The surface we are looking at belongs to a bacterial cupin type-2 domain-containing protein. The binder covers the edge of one strand, a patch around a tryptophan, and a pocket lined with histidines and charged side chains.

Here is the target: MELPKVNLKEVPVQHQKWGDGRYDRKRRHVSVALGNTREKRHPFDVEFTVIAPGHYNCPHHAHSRMSEFFIVVSGQGRVERNDDVFEIGPGDCFIQHSGTFHHILNTSETEELSFYIIADEVDGCELTINRP

And here is our starting minibinder, 63 residues long: MITIRFGDFEYVYDDDDDDDDDFKEFLDALYDDNPDLVEALDPETFGMSDKDLAYYIVFVLFK

Backbone model:
């Protein structure tokens, strides 16, 4: 049975640090807290993610079928998207369409970068890891 | 069908196939190229089947 709502404060924090100090993020898996499971999948997966100052979200990569919509809540960052590079800040919204290589950096030396990620749930997908 | 690729290798996991030895070989190669990736496979990955781990890597670990 799914919960009617959840507050972010109630969602467990997953703190991931790896890549010899390149990746440092705290994730709240909102959809999981609301009952998303492999057996009864929601139409999309939602998380709230906080990137430590000067760190990347994760390695440069692409998904062949999954698309990801981002809503920036706080902080400043830089997105590499295929051959484009653009800055992001509070209130910015952008989409990583399936097939798009991307890399997200918190460009602040002192402040956290935070955003929601909304990804569509697809049945199969190819992950290509291009570089760190 | 789940595919993970980098460099010169790829792993394709298809529910119709019985043999997961290719997945183990792929993971060994992935860790050789990305030795810190094991740290990213935190308690959520503990006890996962090869299928669940492939799903986690493709859809959850990288966003």
């Amino acid at each position: 049975m799914e919960l009617p709502k959840v507050n972010l404060k109630e969602v467990p924090v997953q703190h991931q640090k790896w890549g010899d100090g390149r990746y440092d993020r705290k994730r709240r898996h909102v959809s999981v807290a609301l009952g998303n499971t492999r057996e009864k999948r929601h139409p999309f997966d939602v998380e709230f993610t906080v990137i430590a100052p000067g760190h990347y979200n994760c390695p440069h990569h692409a998904h062949s079928r999954m698309s990801e919509f981002f809503i920036v809540v706080s902080g400043q960052g830089r997105v590499e998207r295929n051959d484009d590079v653009f800055e992001i800040g509070p209130g910015d919204c952008f989409i990583q369409h399936s097939g798009t290589f991307h890399h997200i950096l918190n460009t602040s030396e002192t402040e956290e970068l935070s955003f929601y990620i909304i990804a569509d749930e697809v049945d199969g997908c190819e992950l290509t890891i291009n570089r760190p | 069908m789940i595919t993970i690729r980098f460099g010169d290798f790829e792993y394709v996991y298809d529910d119709d196939d019985d043999d997961d030895d290719d997945f183990k070989e792929f993971l060994d190669a992935l860790y050789d190229d990305n030795p810190d990736l094991v740290e990213a496979l935190d308690p959520e990955t503990f006890g996962m089947s090869d299928k669940d781990l492939a799903y986690y890597i493709v859809f959850v670990l990288f966003k």

The binder's first strand pairs with target residues C125 to I129. Its second helix passes target W18, and its third leads into a tail that reaches target D45 and E47. Every structure and every effect on binding here is inferred from computer prediction, not measured. Each step mutates the best design so far, which we'll call the baseline.

## Step 1: V58W and V60D

In simulations of the complex, the variant with V58W and V60D is predicted to bind less favorably than the baseline. Both valines sit in the third helix, where V58 rests against target C125 and L127, and V60's backbone hydrogen-bonds to target R27. The variant can't be placed reliably, so we have no new contacts to read, and we can't separate the two mutations.

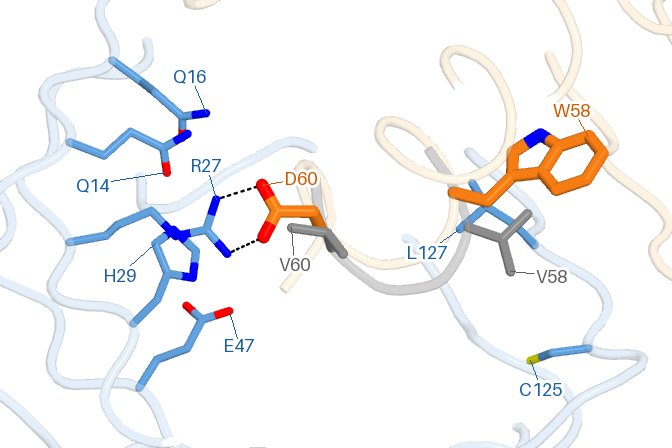
V58W and V60D near target R27, C125 and L127, with old side chains gray, new ones orange and target residues blue. The close-ups each come from a single predicted structure, whose polar contacts are dashed; some don't hold up in repeat predictions, and the text doesn't count them.

## Step 2: Y56A

If you make Y56A, predicted binding goes down. This third-helix tyrosine hydrogen-bonds to target Q14 and Q16, whereas alanine makes no lasting contact. It presumably lacks both the reach and the polar tip to engage those glutamines.

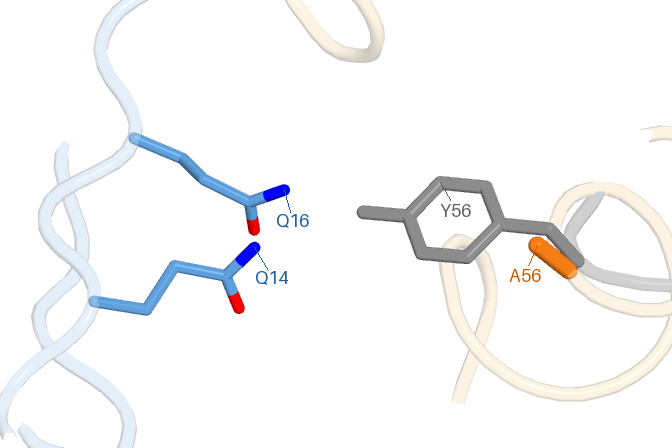
Y56A beside target Q14 and Q16.

## Step 3: F59H

Carrying F59H, the binder is about unchanged in predicted binding, so the baseline stays. From the third helix, phenylalanine touches target M66, V122, G124 and C125. Histidine keeps only C125, and binder M1 loses its backbone bond to that residue. Apparently a smaller, more polar ring can serve here.

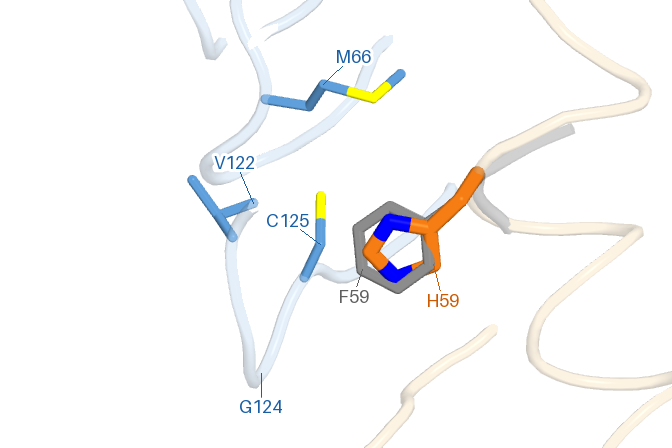
F59H among target M66, V122, G124 and C125.

## Step 4: F6R and E44Q

The computed effect of F6R with E44Q is roughly neutral, and neither is kept. In the first strand, arginine leans on target I129 as phenylalanine did, probably through the hydrocarbon part of its side chain. In the second helix, glutamine settles against target Q14, which glutamate only grazed.

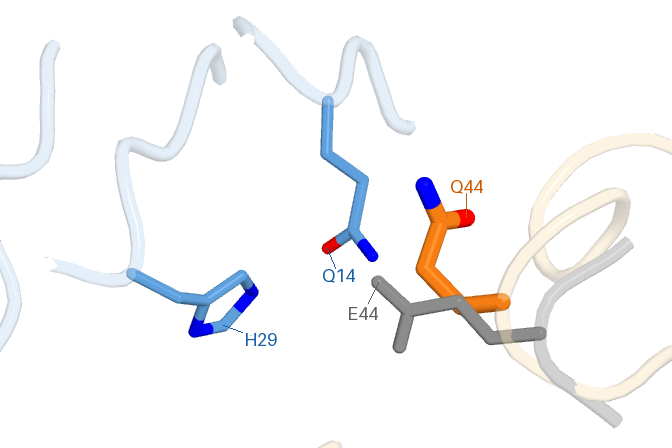
E44Q near target Q14 and H29.

## Step 5: L61F

With L61F introduced, predicted affinity rises, and this becomes our baseline. The leucine, in the tail, holds target R25 through a backbone hydrogen bond. Phenylalanine keeps that bond and adds packing against target Q16 and W18. A broad ring suits a tryptophan neighbor, and that likely outweighs the tail's lost contacts with target C58 and H61.

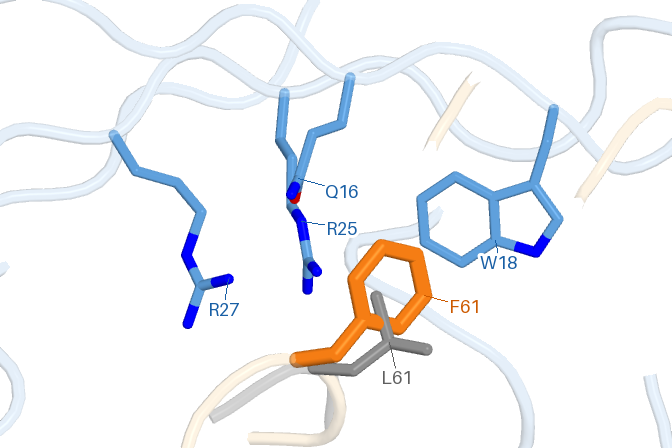
L61F with target Q16, W18, R25 and R27.

## Step 6: R5Q and F61I

From the simulated complex, the variant with R5Q and F61I is expected to bind far less favorably than the baseline. Glutamine preserves the strand pairing but trades a salt bridge to target E126 for a hydrogen bond. Isoleucine still touches target W18 but no longer Q16. Either loss could matter, and this pair can't tell us which.

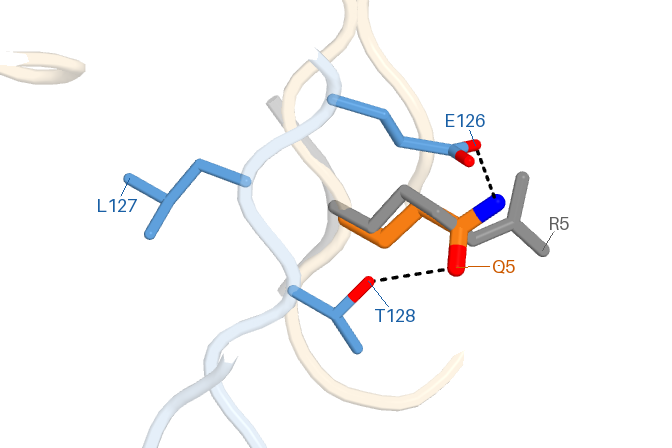
R5Q alongside target E126, L127 and T128.

## Step 7: F6I and K63R

Make F6I and K63R together, and modelled binding goes up, so both join the baseline. Isoleucine maintains the contact with target I129, and neighboring binder G7 gains a backbone bond to it, extending the strand pairing.

At the tail's end, arginine retains lysine's salt bridges to target D45 and E47, adds packing against D45 and gives up target M66. Its broad charged group plausibly suits those acids, but neither mutation can take the credit alone.

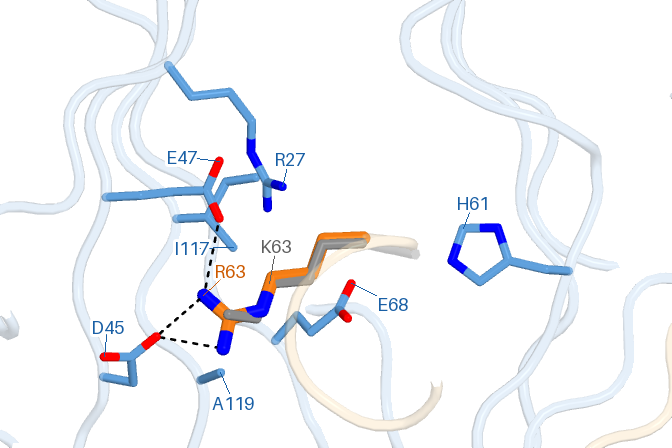
K63R among target R27, D45, E47, E68 and I117.

## Step 8: T3I and V58A

With T3I and V58A aboard, the binder's predicted binding is impaired. Isoleucine reproduces threonine's strand contacts with target C125, E126 and L127. Alanine keeps a backbone bond to target H63 but loses valine's packing on C125 and L127. That makes position 58 a suspect, though this step doesn't isolate it.

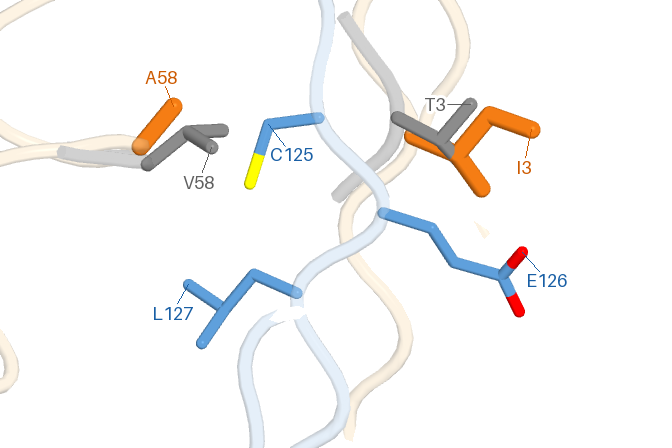
T3I and V58A beside target C125, E126 and L127.

## Step 9: F59K

The predicted effect of F59K is a large reduction in binding. Lysine forms a salt bridge with target E121 and a hydrogen bond to the backbone of target V122, but of the ring's packing partners only C125 remains. Histidine shed the same packing with little consequence, so the trouble may be a flexible, charged chain in a largely nonpolar spot.

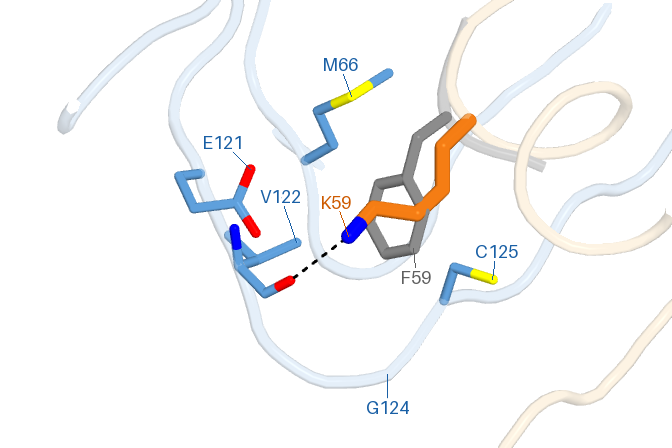
F59K with target M66, E121, V122 and C125.

## Step 10: D52V

With D52V in place, computed affinity falls. This third-helix aspartate makes a salt bridge with target R38, which valine hardly reaches. Binder K51 also lies near that arginine, so removing the acid may leave two positive charges less well compensated.

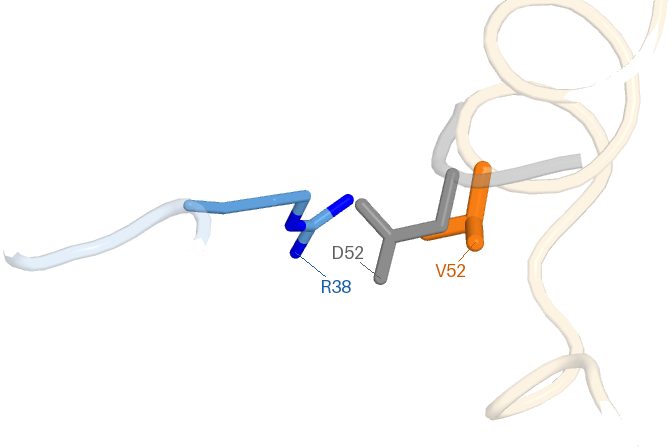
D52V next to target R38.

## Step 11: V58A

In the simulated complex, the variant with V58A alone is predicted to bind less favorably than the baseline. Valine's packing against target C125 and L127 disappears, and alanine merely brushes target H63 and L127. So this mutation is costly even without T3I, probably because a methyl group is too small to fill the space beside the target's strand.

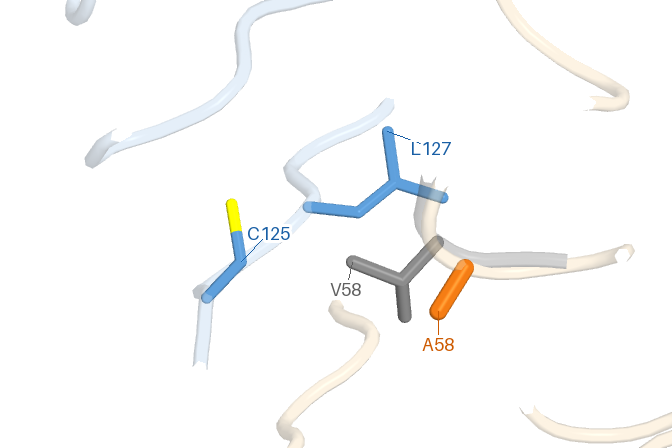
V58A beside target C125 and L127.

## Step 12: I6Y

If you make I6Y, expected binding drops. Tyrosine still lies against target I129, but binder G7 loses its backbone bond there. That bond was also absent with phenylalanine, which suggests that a bulky ring fits less well with the extended strand pairing.

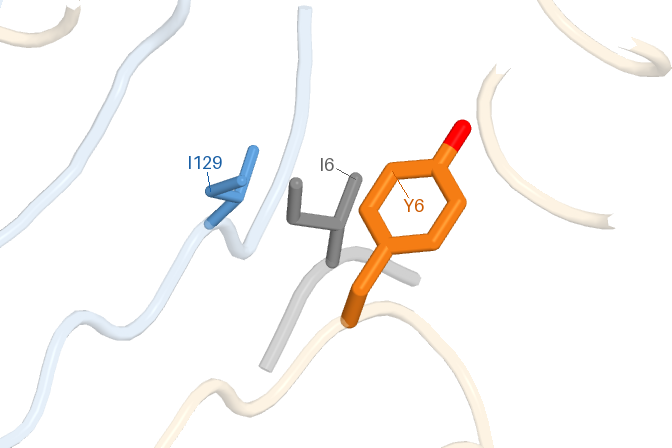
I6Y next to target I129.

## Step 13: V60T

Carrying V60T, the binder is severely impaired in modelled binding. Threonine is nearly valine's shape, with a hydroxyl replacing a methyl, and the backbone bond to target R27 survives. Elsewhere, binder Y55 loses its hydrogen bond to target E121, and binder R63 its packing against target D45. Polarity may be unwelcome here, which would fit the variant containing V60D, but the contacts don't explain so large a drop.

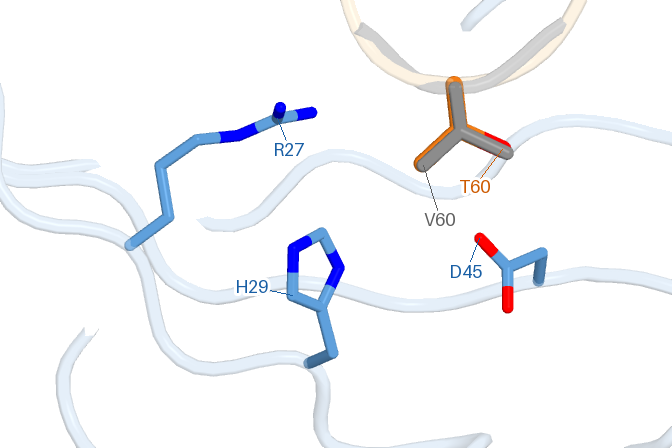
V60T near target R27, H29 and D45.

## Step 14: L37H

Judged against the baseline, L37H brings a large reduction in predicted binding. This second-helix leucine only skims target W18. Histidine touches target I129 instead, while binder D36 lets go of target W18, G19 and D20. The leucine may therefore help position its helix.

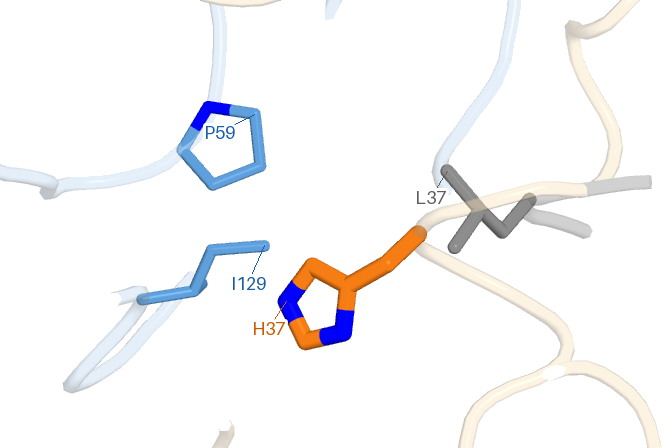
L37H near target P59 and I129, with the old binder overlaid on the new pose.

## Step 15: R5K and L37Q

With R5K and L37Q introduced, predicted affinity falls sharply. Lysine preserves arginine's contacts, including the salt bridge to target E126. Glutamine gains a backbone hydrogen bond to target W18, yet binder D36 again loses its hold on target W18, G19 and D20. The repetition hints that polar residues at 37 disturb the helix, although R5K may contribute.

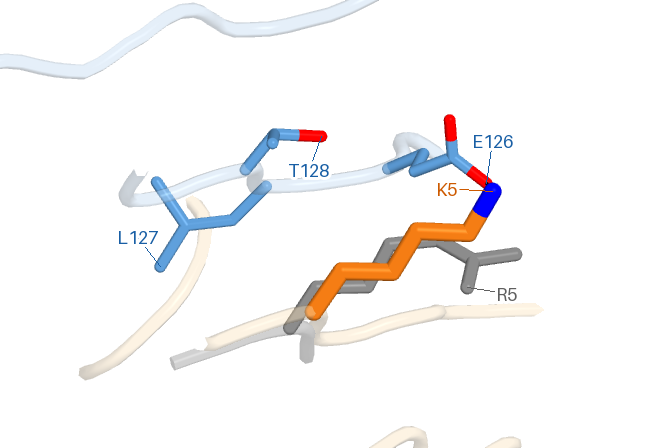
R5K alongside target E126, L127 and T128.

## Step 16: R63F

In simulations, the R63F variant is predicted to bind far less favorably than the baseline. Arginine pairs with target D45 and E47 and rests against target E68 and I117. With phenylalanine, no dependable arrangement of the complex emerges. We can infer that this acidic pocket favors a positive charge, which both lysine and arginine supply.

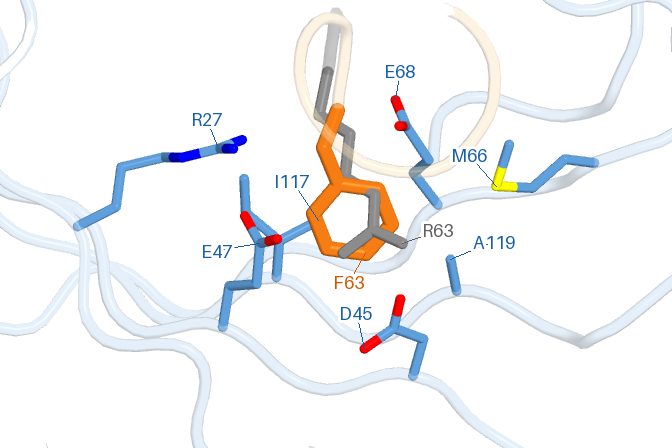
R63F among target D45, E47, E68 and I117.

## Step 17: F23A

Make F23A, and computed binding goes down. Neither side chain at this first-helix position keeps in touch with the target. Even so, binder G7 loses its bond to target I129, and binder D36 its contacts with target W18 and D20. Perhaps the ring supports the binder's own fold.

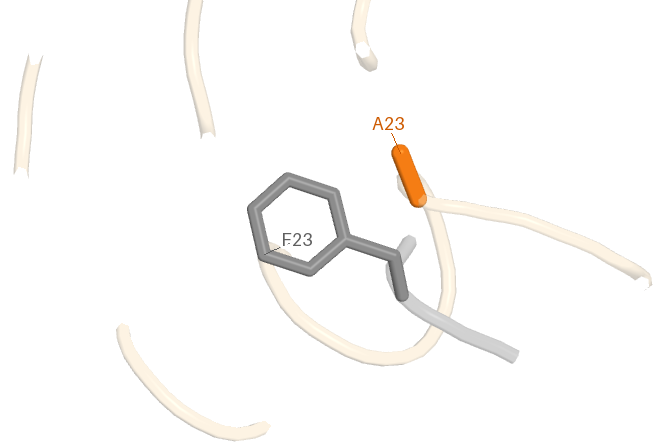
F23A with the old binder overlaid on the new pose and no target residue close enough to draw.

## What this target wants

The best design is the one from step 7. It carries F6I, L61F and K63R, and it is predicted to bind far better than the start, with a confidently modelled interface.

Here is its sequence: MITIRIGDFEYVYDDDDDDDDDFKEFLDALYDDNPDLVEALDPETFGMSDKDLAYYIVFVFFR

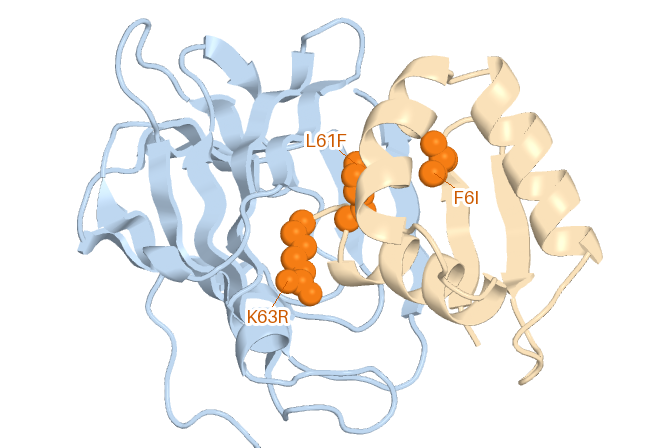
The final complex, with the target pale blue, the binder pale orange, and the F6I, L61F and K63R side chains as orange spheres.

The predictions favor a binder strand paired along target C125 to I129, with R5 facing target E126 and isoleucine rather than tyrosine at position 6. In the tail, they favor an aromatic ring at 61 against target Q16 and W18, and a positive side chain at 63 for target D45 and E47.

Along the binder's third helix, they favor an acid at 52 for target R38, tyrosine at 56, valines at 58 and 60, and a ring at 59. Behind the interface, they favor keeping the hydrophobic binder residues F23 and L37.

They argue against trimming binder positions 23, 56 or 58 to alanine, putting polar groups at 37 or 60, removing the charge at 52 or 63, and placing lysine at 59, even when it brings a new salt bridge.